Mutating a minibinder against a Campylobacter ribonuclease

The target is the RNB domain-containing ribonuclease from Campylobacter.

Target sequence: HFTSPIRRYSDLTLHRLLKAKLRNDEKFFNYLLLNIESTCSNLSELEREADRVAFDFMDRKFARWAKERVGQRFNAYISENQNVAVARLDDEIKGARIFLGAYCVNLLQKVIVEITDVNIATAEIFGKVVKKIDV

Starting binder, 66 residues: QDYEKIEKEFRRIAKRQLKKLEKRLLKKYGKKSKKRRRKVKRFMRLLRLLMGEIILDIIEEMKENQ

Predicted structure:
């Protein structure tokens, strides 16, 4: 079972919103939003945070799309290969990140990936390499 | 398990808190500059969209864990 560290603000927000629902605690919700304000010390940081928010929004849309397609296969290319291999879809849907785990693959290598699991809470899509394509 | 009521409550809370956040950001960054106000407004619009998706994901997880 692959476990990824929390890397996006939306991951922390989802956990805290779930807890807030259980507690019905408006103070907790306010704390989440104040962290956004305190993280941005200037306008340039606010612009970077806006881009991150847009990216997190797209990640959540991709994860919901992928949840219905576990077991299906797609064209992709390797975008990261250091500790954990990551592919990006290059099919009818482009850009979604698929976490592959440990693979011997090259950066930008074309692959066929199969979606194996999706974590909606973290908006993470997991997959495996089915075939490597030499190009 | 009245998920429509739960969703409405999450949306109500989020709307109130995001409005407070927008006021604070406009005070901090948006004074005397139309360009800065536009950047704050863009950030807030994107954040409202993201929060909506998060709320939907929470509801979906609650349904699956029943």
């Amino acid at each position: 079972h692959f476990t990824s560290p929390i890397r996006r603000y939306s991951d922390l927000t989802l956990h805290r919103l779930l807890k807030a629902k259980l507690r019905n605690d408006e103070k907790f919700f306010n704390y989440l939003l104040l962290n956004i304000e305190s993280t941005c010390s200037n306008l340039s940081e606010l612009e970077r945070e806006a881009d991150r928010v847009a990216f997190d929004f797209m990640d959540r849309k991709f994860a919901r799309w992928a949840k219905e397609r576990v077991g299906q296969r797609f064209n992709a290319y390797i975008s990261e290969n250091q500790n954990v291999a990551v592919a990006r879809l290059d099919d009818e849907i482009k850009g979604a990140r698929i976490f592959l785990g440990a693979y011997c693959v090259n950066l930008l290598q074309k692959v066929i990936v199969e979606i194996t699991d999706v974590n909606i809470a973290t908006a993470e899509i997991f997959g495996k390499v089915v075939k490597k394509i030499d190009v | 398990q009245d998920y429509e009521k739960i969703e409405k409550e999450f949306r109500r809370i989020a709307k109130r808190q995001l409005k407070k956040l927008e006021k604070r950001l406009l005070k901090k960054y948006g004074k005397k500059s139309k360009k800065r106000r536009r950047k704050v407004k863009r950030f807030m619009r994107l954040l409202r969209l993201l929060m909506g998706e998060i709320i939907l994901d929470i509801i979906e997880e609650m349904k699956e864990n029943q």

All structures here are computed, and every binding outcome is predicted from them rather than measured.

Mutant 1. The starting binder is the current lead. Its F10 has no steady target contact, and its L56 only grazes target R64. Do F10Y and L56Q weaken predicted binding? Result: Yes, they do. Y10 now rests against target L18 and K21, Q56 still grazes R64, and binder R24 loses target L34. These small shifts do not clearly explain the decline, and neither mutation is kept.

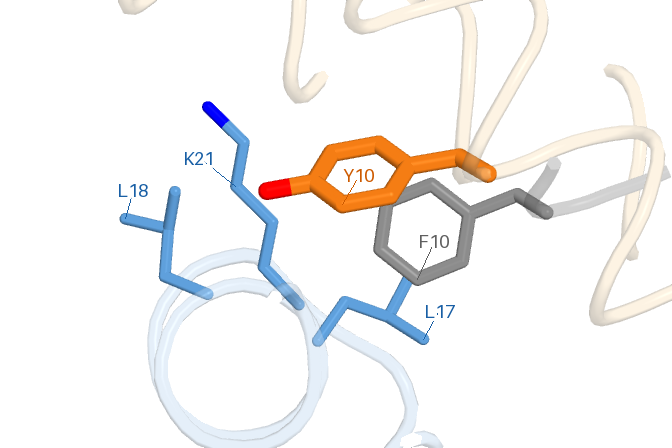
F10Y near target L17, L18 and K21, with the old side chain gray, the new one orange and target residues blue. Only one of the repeated predictions is pictured each time, with dashes for its possible hydrogen bonds; some don't hold up in repeat predictions, and the text doesn't count them.

Mutant 2. This combines R24K, L46F, I54V and D57L. Binder R24 touches target L34 and forms a salt bridge with E37. On the binder's second helix, L46 covers target A50 and A54, I54 meets S10, L14 and R60, and D57 pairs with R60 and R64 beside I120. Would you expect a gain or a loss? Result: Seemingly a large loss in predicted binding. No reliable complex emerges. Removing an acid that faces arginines is one plausible cause among several.

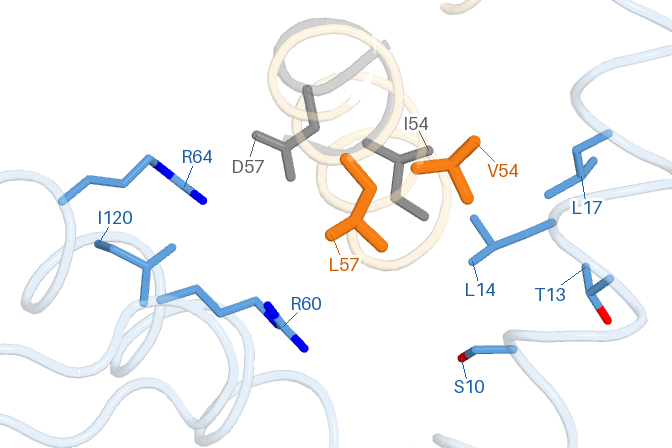
I54V and D57L near target L14, R60, R64 and I120.

Mutant 3. The mutations are R24E, L46M, L47A and L50A. Binder R24 pairs with target E37, L46 covers target A50 and A54, L47 brushes V53, and L50 nestles among S10, V53, D56 and F57. Does the set bring stronger predicted binding than the current lead's? Result: No, it weakens sharply. The binder's placement becomes uncertain. The alanines may hollow out the hydrophobic contact, and E24 could repel target E37, but these effects cannot be separated.

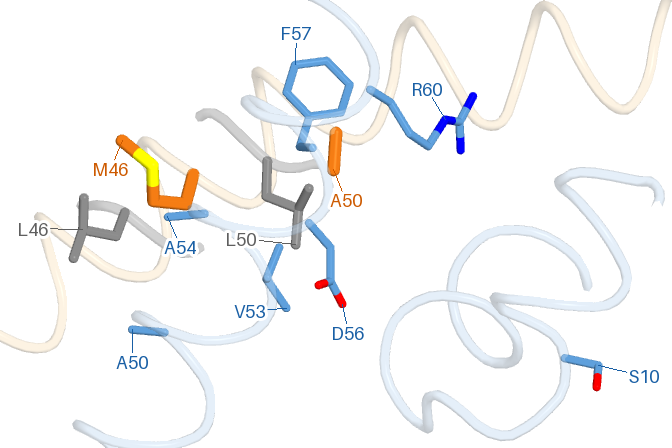
L50A and L46M near target A50, V53, A54 and F57.

Mutant 4. L21F and R24E alter the first helix, where L21 touches target L33 and R24 meets target L34 and E37. Is the mutant predicted to bind less or more avidly than the current lead? Result: Less avidly. There is no dependable structure to inspect. Charge reversal beside target E37 or crowding by the new ring could be responsible.

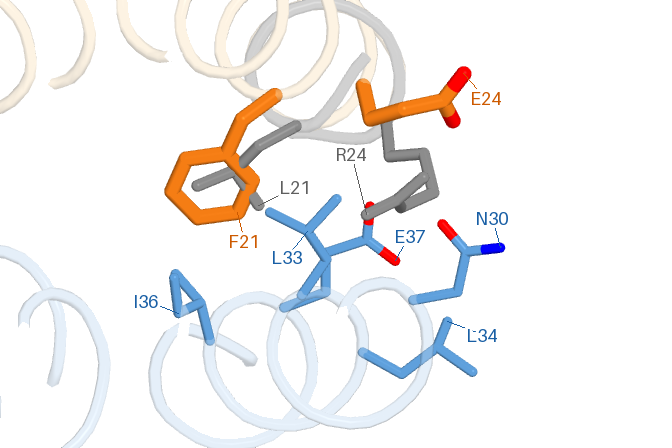
L21F and R24E near target L33, L34 and E37.

Mutant 5. Binder L49, on the second helix, lies against target F57. Does L49R improve predicted recognition of the target? Result: No, recognition worsens greatly. The model cannot dock this mutant with confidence. Leucine probably gives the aromatic ring a compact, nonpolar partner that a long, charged arginine cannot replace.

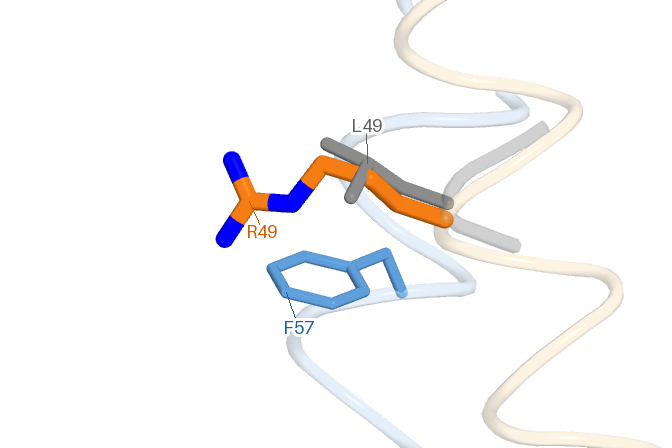
L49R beside target F57.

Mutant 6. K39R changes a lysine paired with target E47, and F43L changes a ring touching target I36, L46, E49 and A50. Is the binder predicted to bind better with them? Result: No, worse. R39 keeps the salt bridge and adds target L43, but the new leucine reaches only E49 and A50. Binder Y29 also loses its hydrogen bond to the backbone of target N42. Poorer filling of the ring's site is a likely contributor, though neither mutation is isolated.

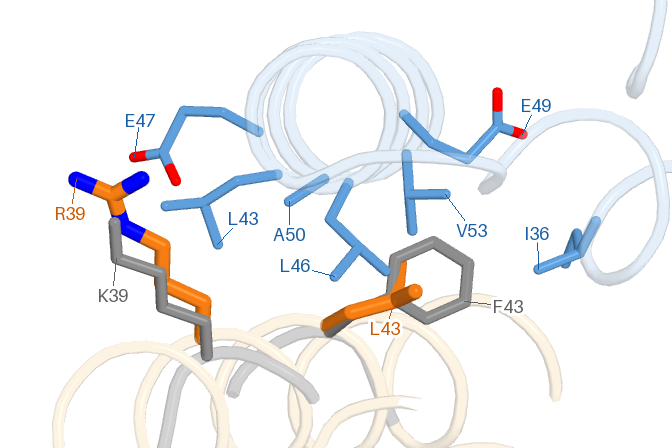
F43L and K39R near target I36, L46, E47, E49 and A50.

Mutant 7. L49Y puts an aromatic side chain where binder L49 meets target F57. Does it weaken predicted binding? Result: Yes, severely. Again no trustworthy arrangement appears. Arginine and tyrosine are both longer and more polar than leucine, so the position may have little tolerance for extra length or a polar tip.

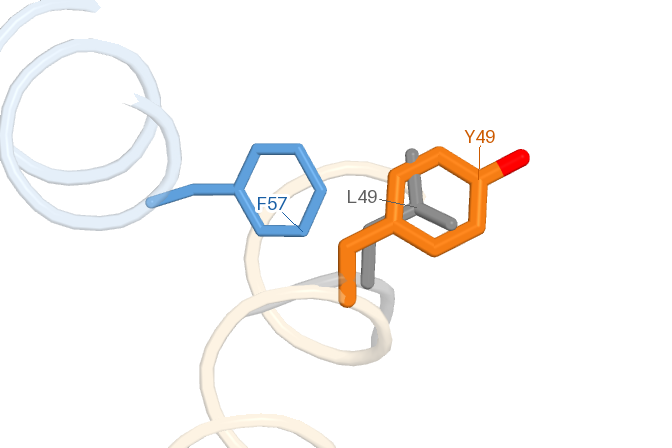
L49Y beside target F57.

Mutant 8. R24T shortens the arginine that meets target L34 and E37, while V40Y enlarges a valine that scarcely reaches target L46. In your view, is this a gain or a loss? Result: Seemingly neither; predicted binding is a wash. T24 touches E37 without a salt bridge, but binder K28 now supplies one. Y40 contacts target C40 and L46 and hydrogen-bonds to the C40 backbone, a bond that binder Y29 gives up. Gains may offset losses, and the current lead stays.

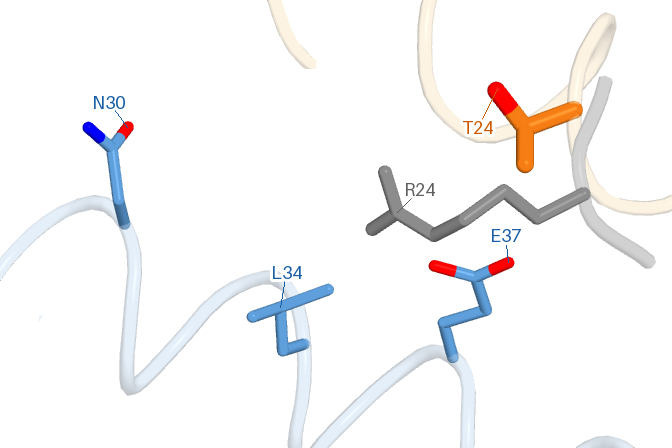
R24T near target N30, L34 and E37.

Mutant 9. Binder E61, late in the second helix, hydrogen-bonds to the backbone of target A121. Does E61I bring about stronger predicted binding than the current lead's? Result: Yes, much stronger. I61 gives up the hydrogen bond and settles against target L14, L18, I120 and A121, while binder M62 also reaches L18. This nonpolar patch apparently suits a branched hydrocarbon far better than a carboxylate, which is costly to bury. The mutant becomes the current lead.

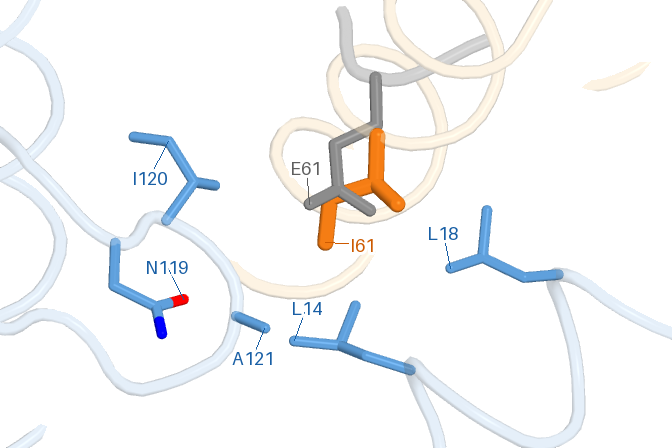
E61I near target L14, L18, I120 and A121.

Mutant 10. L21M and M62K come together. In the current lead, L21 touches target L33 and E37, and M62 touches target L18 and K21. Should we expect the mutant to bind less or more avidly? Result: More avidly, by prediction. M21 keeps the same partners, while K62 merely skims target D25. Binder F43 and L47 leave target I36, with F43 gaining C40 and L47 gaining L33 and V53. Flexible methionine may let the helices seat better, but the contacts do not establish which mutation helps. Both carry forward.

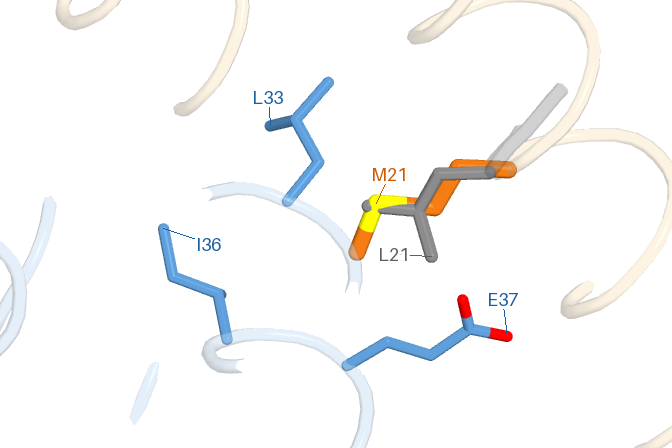
L21M near target L33, I36 and E37.

Mutant 11. Binder L18 rests on target L33, and binder L56 on target R64. Do L18W and L56I confer improved recognition in the model? Result: No, predicted recognition worsens. W18 touches target I36 instead, I56 stays on R64, and the binder shifts, taking its F10 away from target D25 and F29. The bulky tryptophan may displace the first helix, although I56 could contribute too.

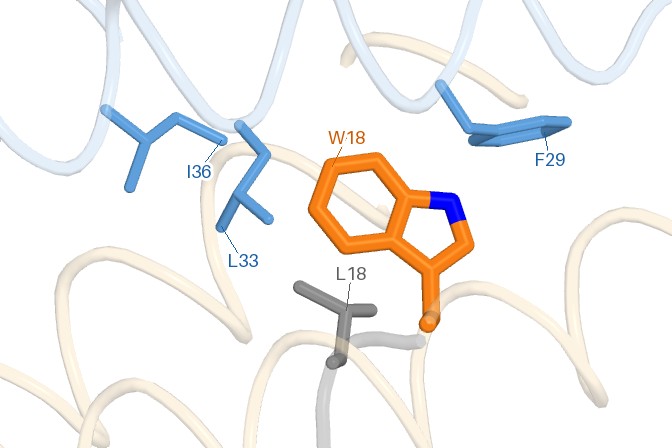
L18W near target F29, L33 and I36.

Mutant 12. Binder R36, early in the second helix, leans on target L43. Is binding predicted to be better with R36G? Result: No, about the same. G36 hardly reaches L43, and binder F43 regains target I36. The arginine's contact appears dispensable, and the current lead is unchanged.

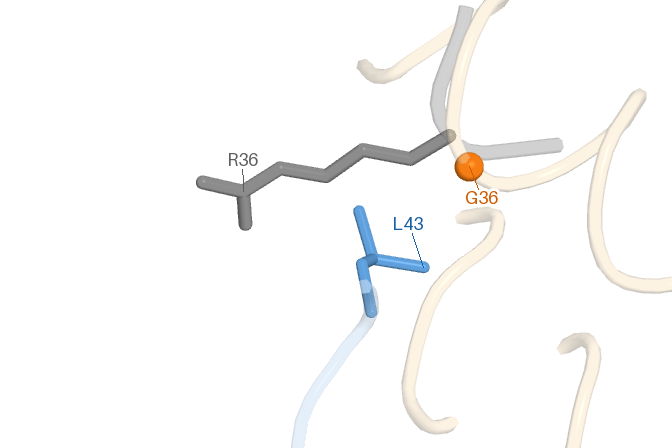
R36G beside target L43.

Mutant 13. L25F replaces a leucine lying against target E37, and V40T replaces a valine at the fringe of target L46. Do they weaken predicted binding? Result: Yes, by a lot. F25 spreads over target I36, E37 and C40, while T40 remains marginal. The binder moves, and its F10 and I13 lose their contacts with target D25, E26 and F29. The ring may gain local contact at the expense of overall fit, though the polar threonine is not ruled out.

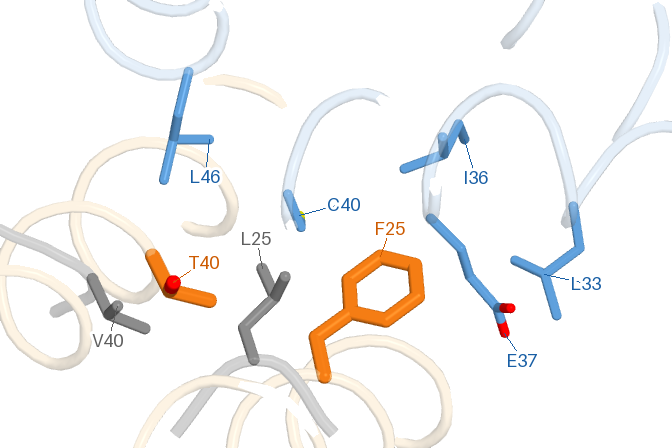
L25F and V40T near target I36, E37, C40 and L46.

Mutant 14. Binder F43 now sits among target C40, L46, E49 and A50. Would you call F43E a gain or a loss? Result: Seemingly a heavy loss in predicted binding. No convincing complex forms. Glutamate would remove the ring's broad nonpolar surface and put negative charge near target E49. Together with the leucine mutant, this suggests that both size and hydrophobicity matter here.

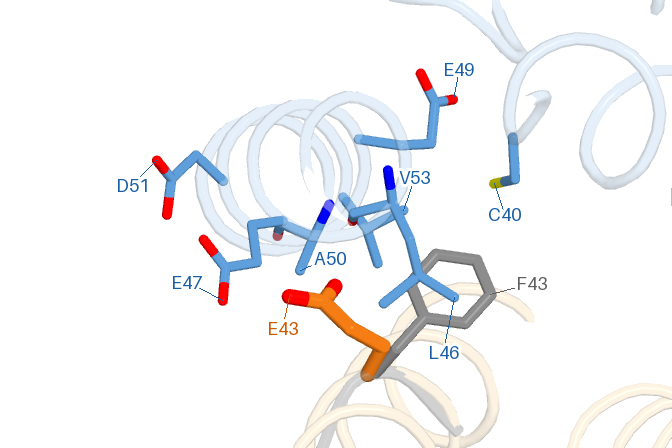
F43E, laid onto the earlier design's pose, near target C40, L46, E49 and A50.

Mutant 15. The mutations are F10H and D57F. Binder F10 touches target D25 and F29, while D57 forms salt bridges with target R60 and R64 and contacts I120. Does the pair yield stronger predicted binding than the current lead's? Result: No, far weaker. H10 keeps its neighbors and adds a hydrogen bond to D25. F57 on the binder turns to target L18 and A121, the salt bridges vanish, and binder E53, I54 and I61 each lose contact with part of the site. Losing the acid is the likelier cause, consistent with mutant 2, though neither isolates it.

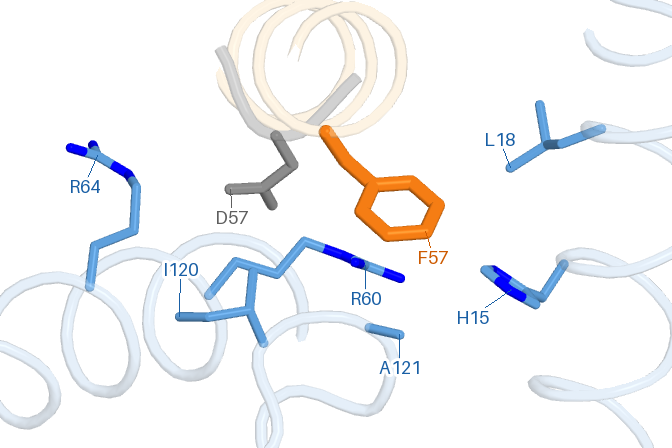
D57F near target L18, R60, R64, I120 and A121.

Mutant 16. This combines D2N, F10E, A14V and R36G. Binder D2 has no lasting target contact, F10 meets target D25 and F29, A14 touches F29, and R36 touches target L43. Is the mutant predicted to bind less or more avidly than the current lead? Result: More avidly. E10 forms a salt bridge with target K21, V14 stays on F29, and binder Q17 gains F29 and a hydrogen bond to target N30. N2 remains out of contact and G36 nearly so. Since R36G alone is neutral, the new charge pair and larger V14 are plausible contributors, without individual proof. All four mutations enter the current lead.

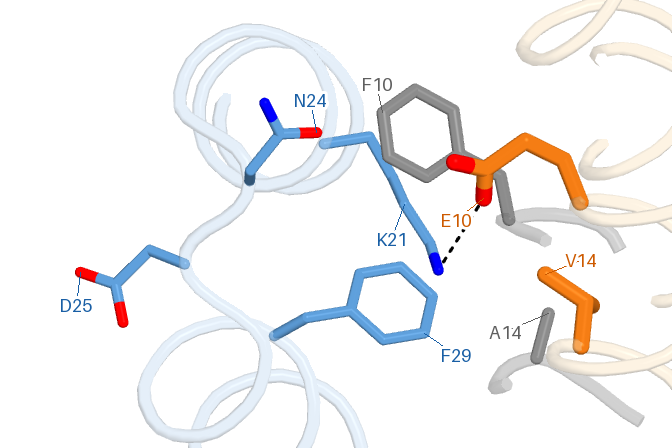
F10E and A14V near target K21, D25 and F29.

Mutant 17. Binder E60 touches target I120 and lies near the similarly charged target E68. Does E60Q improve predicted recognition? Result: No, recognition is essentially unaffected. Q60 keeps the I120 contact and removes the charge, suggesting that any repulsion costs little. The mutation is not kept.

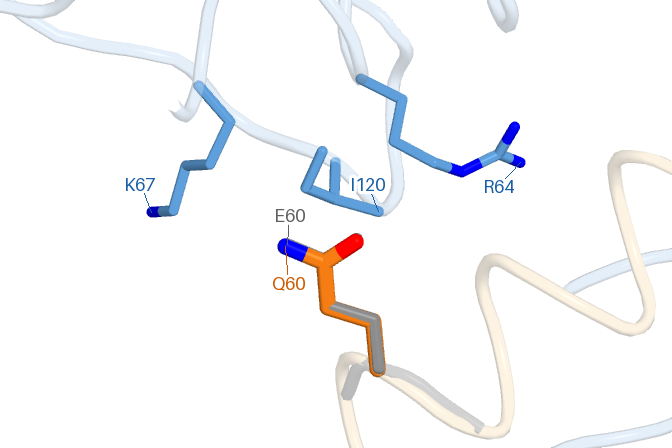
E60Q near target R64, K67 and I120.

Mutant 18. Binder R42 forms salt bridges with target E47 and D51. Does the model have the binder binding better with R42L? Result: No, about the same. L42 makes no persistent target contact, while binder M21 picks up target I36. These salt bridges may add little because water competes for the charges. The current lead retains R42.

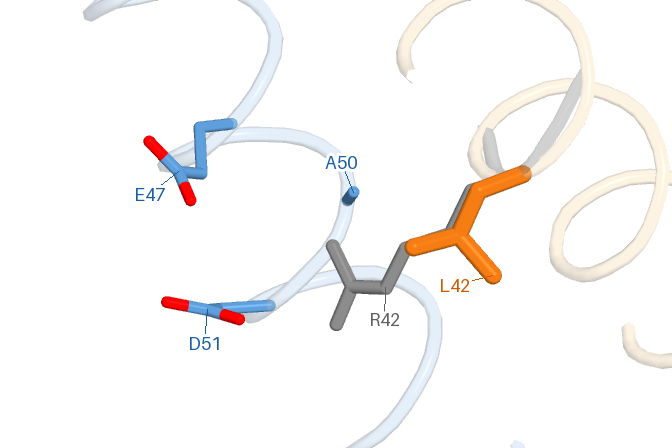
R42L near target E47, A50 and D51.

Mutant 19. F43G, L46F, L50R and E53W all alter the second helix. Binder F43 meets target C40, L46, E49 and A50; binder L46 covers A50 and A54; L50 contacts L14, V53, D56 and F57; and E53 lies on F57 and R60 while pairing with K61 and R64. Do the mutations weaken predicted binding? Result: Yes, drastically. The model finds no credible placement. Lost packing, added bulk, buried charge and broken salt bridges could all contribute.

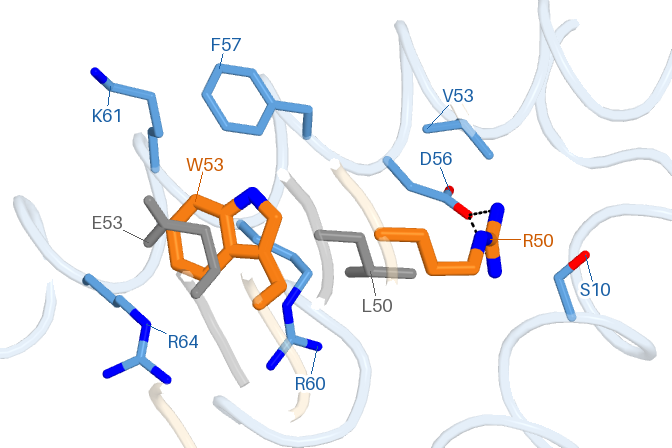
L50R and E53W near target V53, F57, R60, K61 and R64.

The best design overall is mutant 16, predicted to bind far better than the start, with a confidently modelled interface. It carries D2N, F10E, A14V, L21M, R36G, E61I and M62K.

Final sequence: QNYEKIEKEERRIVKRQLKKMEKRLLKKYGKKSKKGRRKVKRFMRLLRLLMGEIILDIIEIKKENQ

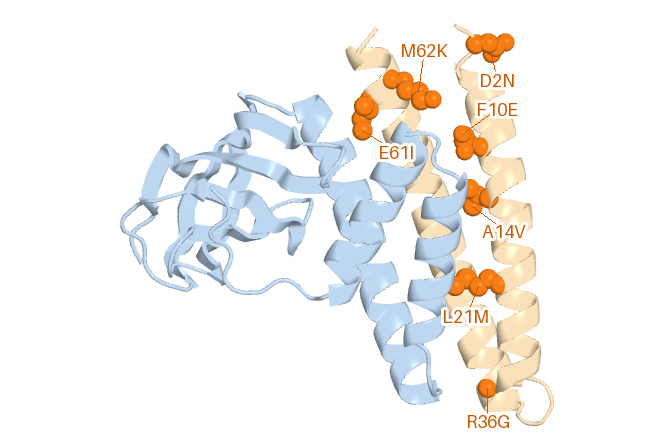
The final complex, with the target pale blue, the binder pale orange and side chains that differ from the start as orange spheres.

For this target, the predictions favor a nonpolar stripe along the binder's second helix, supported by acids. Single mutations give the clearest evidence for F43 against target L46 and A50, L49 against target F57, and I61 against the patch around target I120 and A121. Combined mutations suggest keeping binder L46 and L50 aliphatic, and E53 and D57 acidic opposite target R60, K61 and R64.

On the first helix, the favored design offers V14, L18 and M21 to target F29 and L33, E10 to target K21, and R24 to target E37, while Y29 hydrogen-bonds to the target's C40 to N42 loop. Binder positions 36, 42 and 60 tolerate the substitutions tried. The predictions argue against charge at binder position 43, longer polar side chains at 49 and, less certainly, large rings at 18, 21 and 25 or loss of the acid at 57.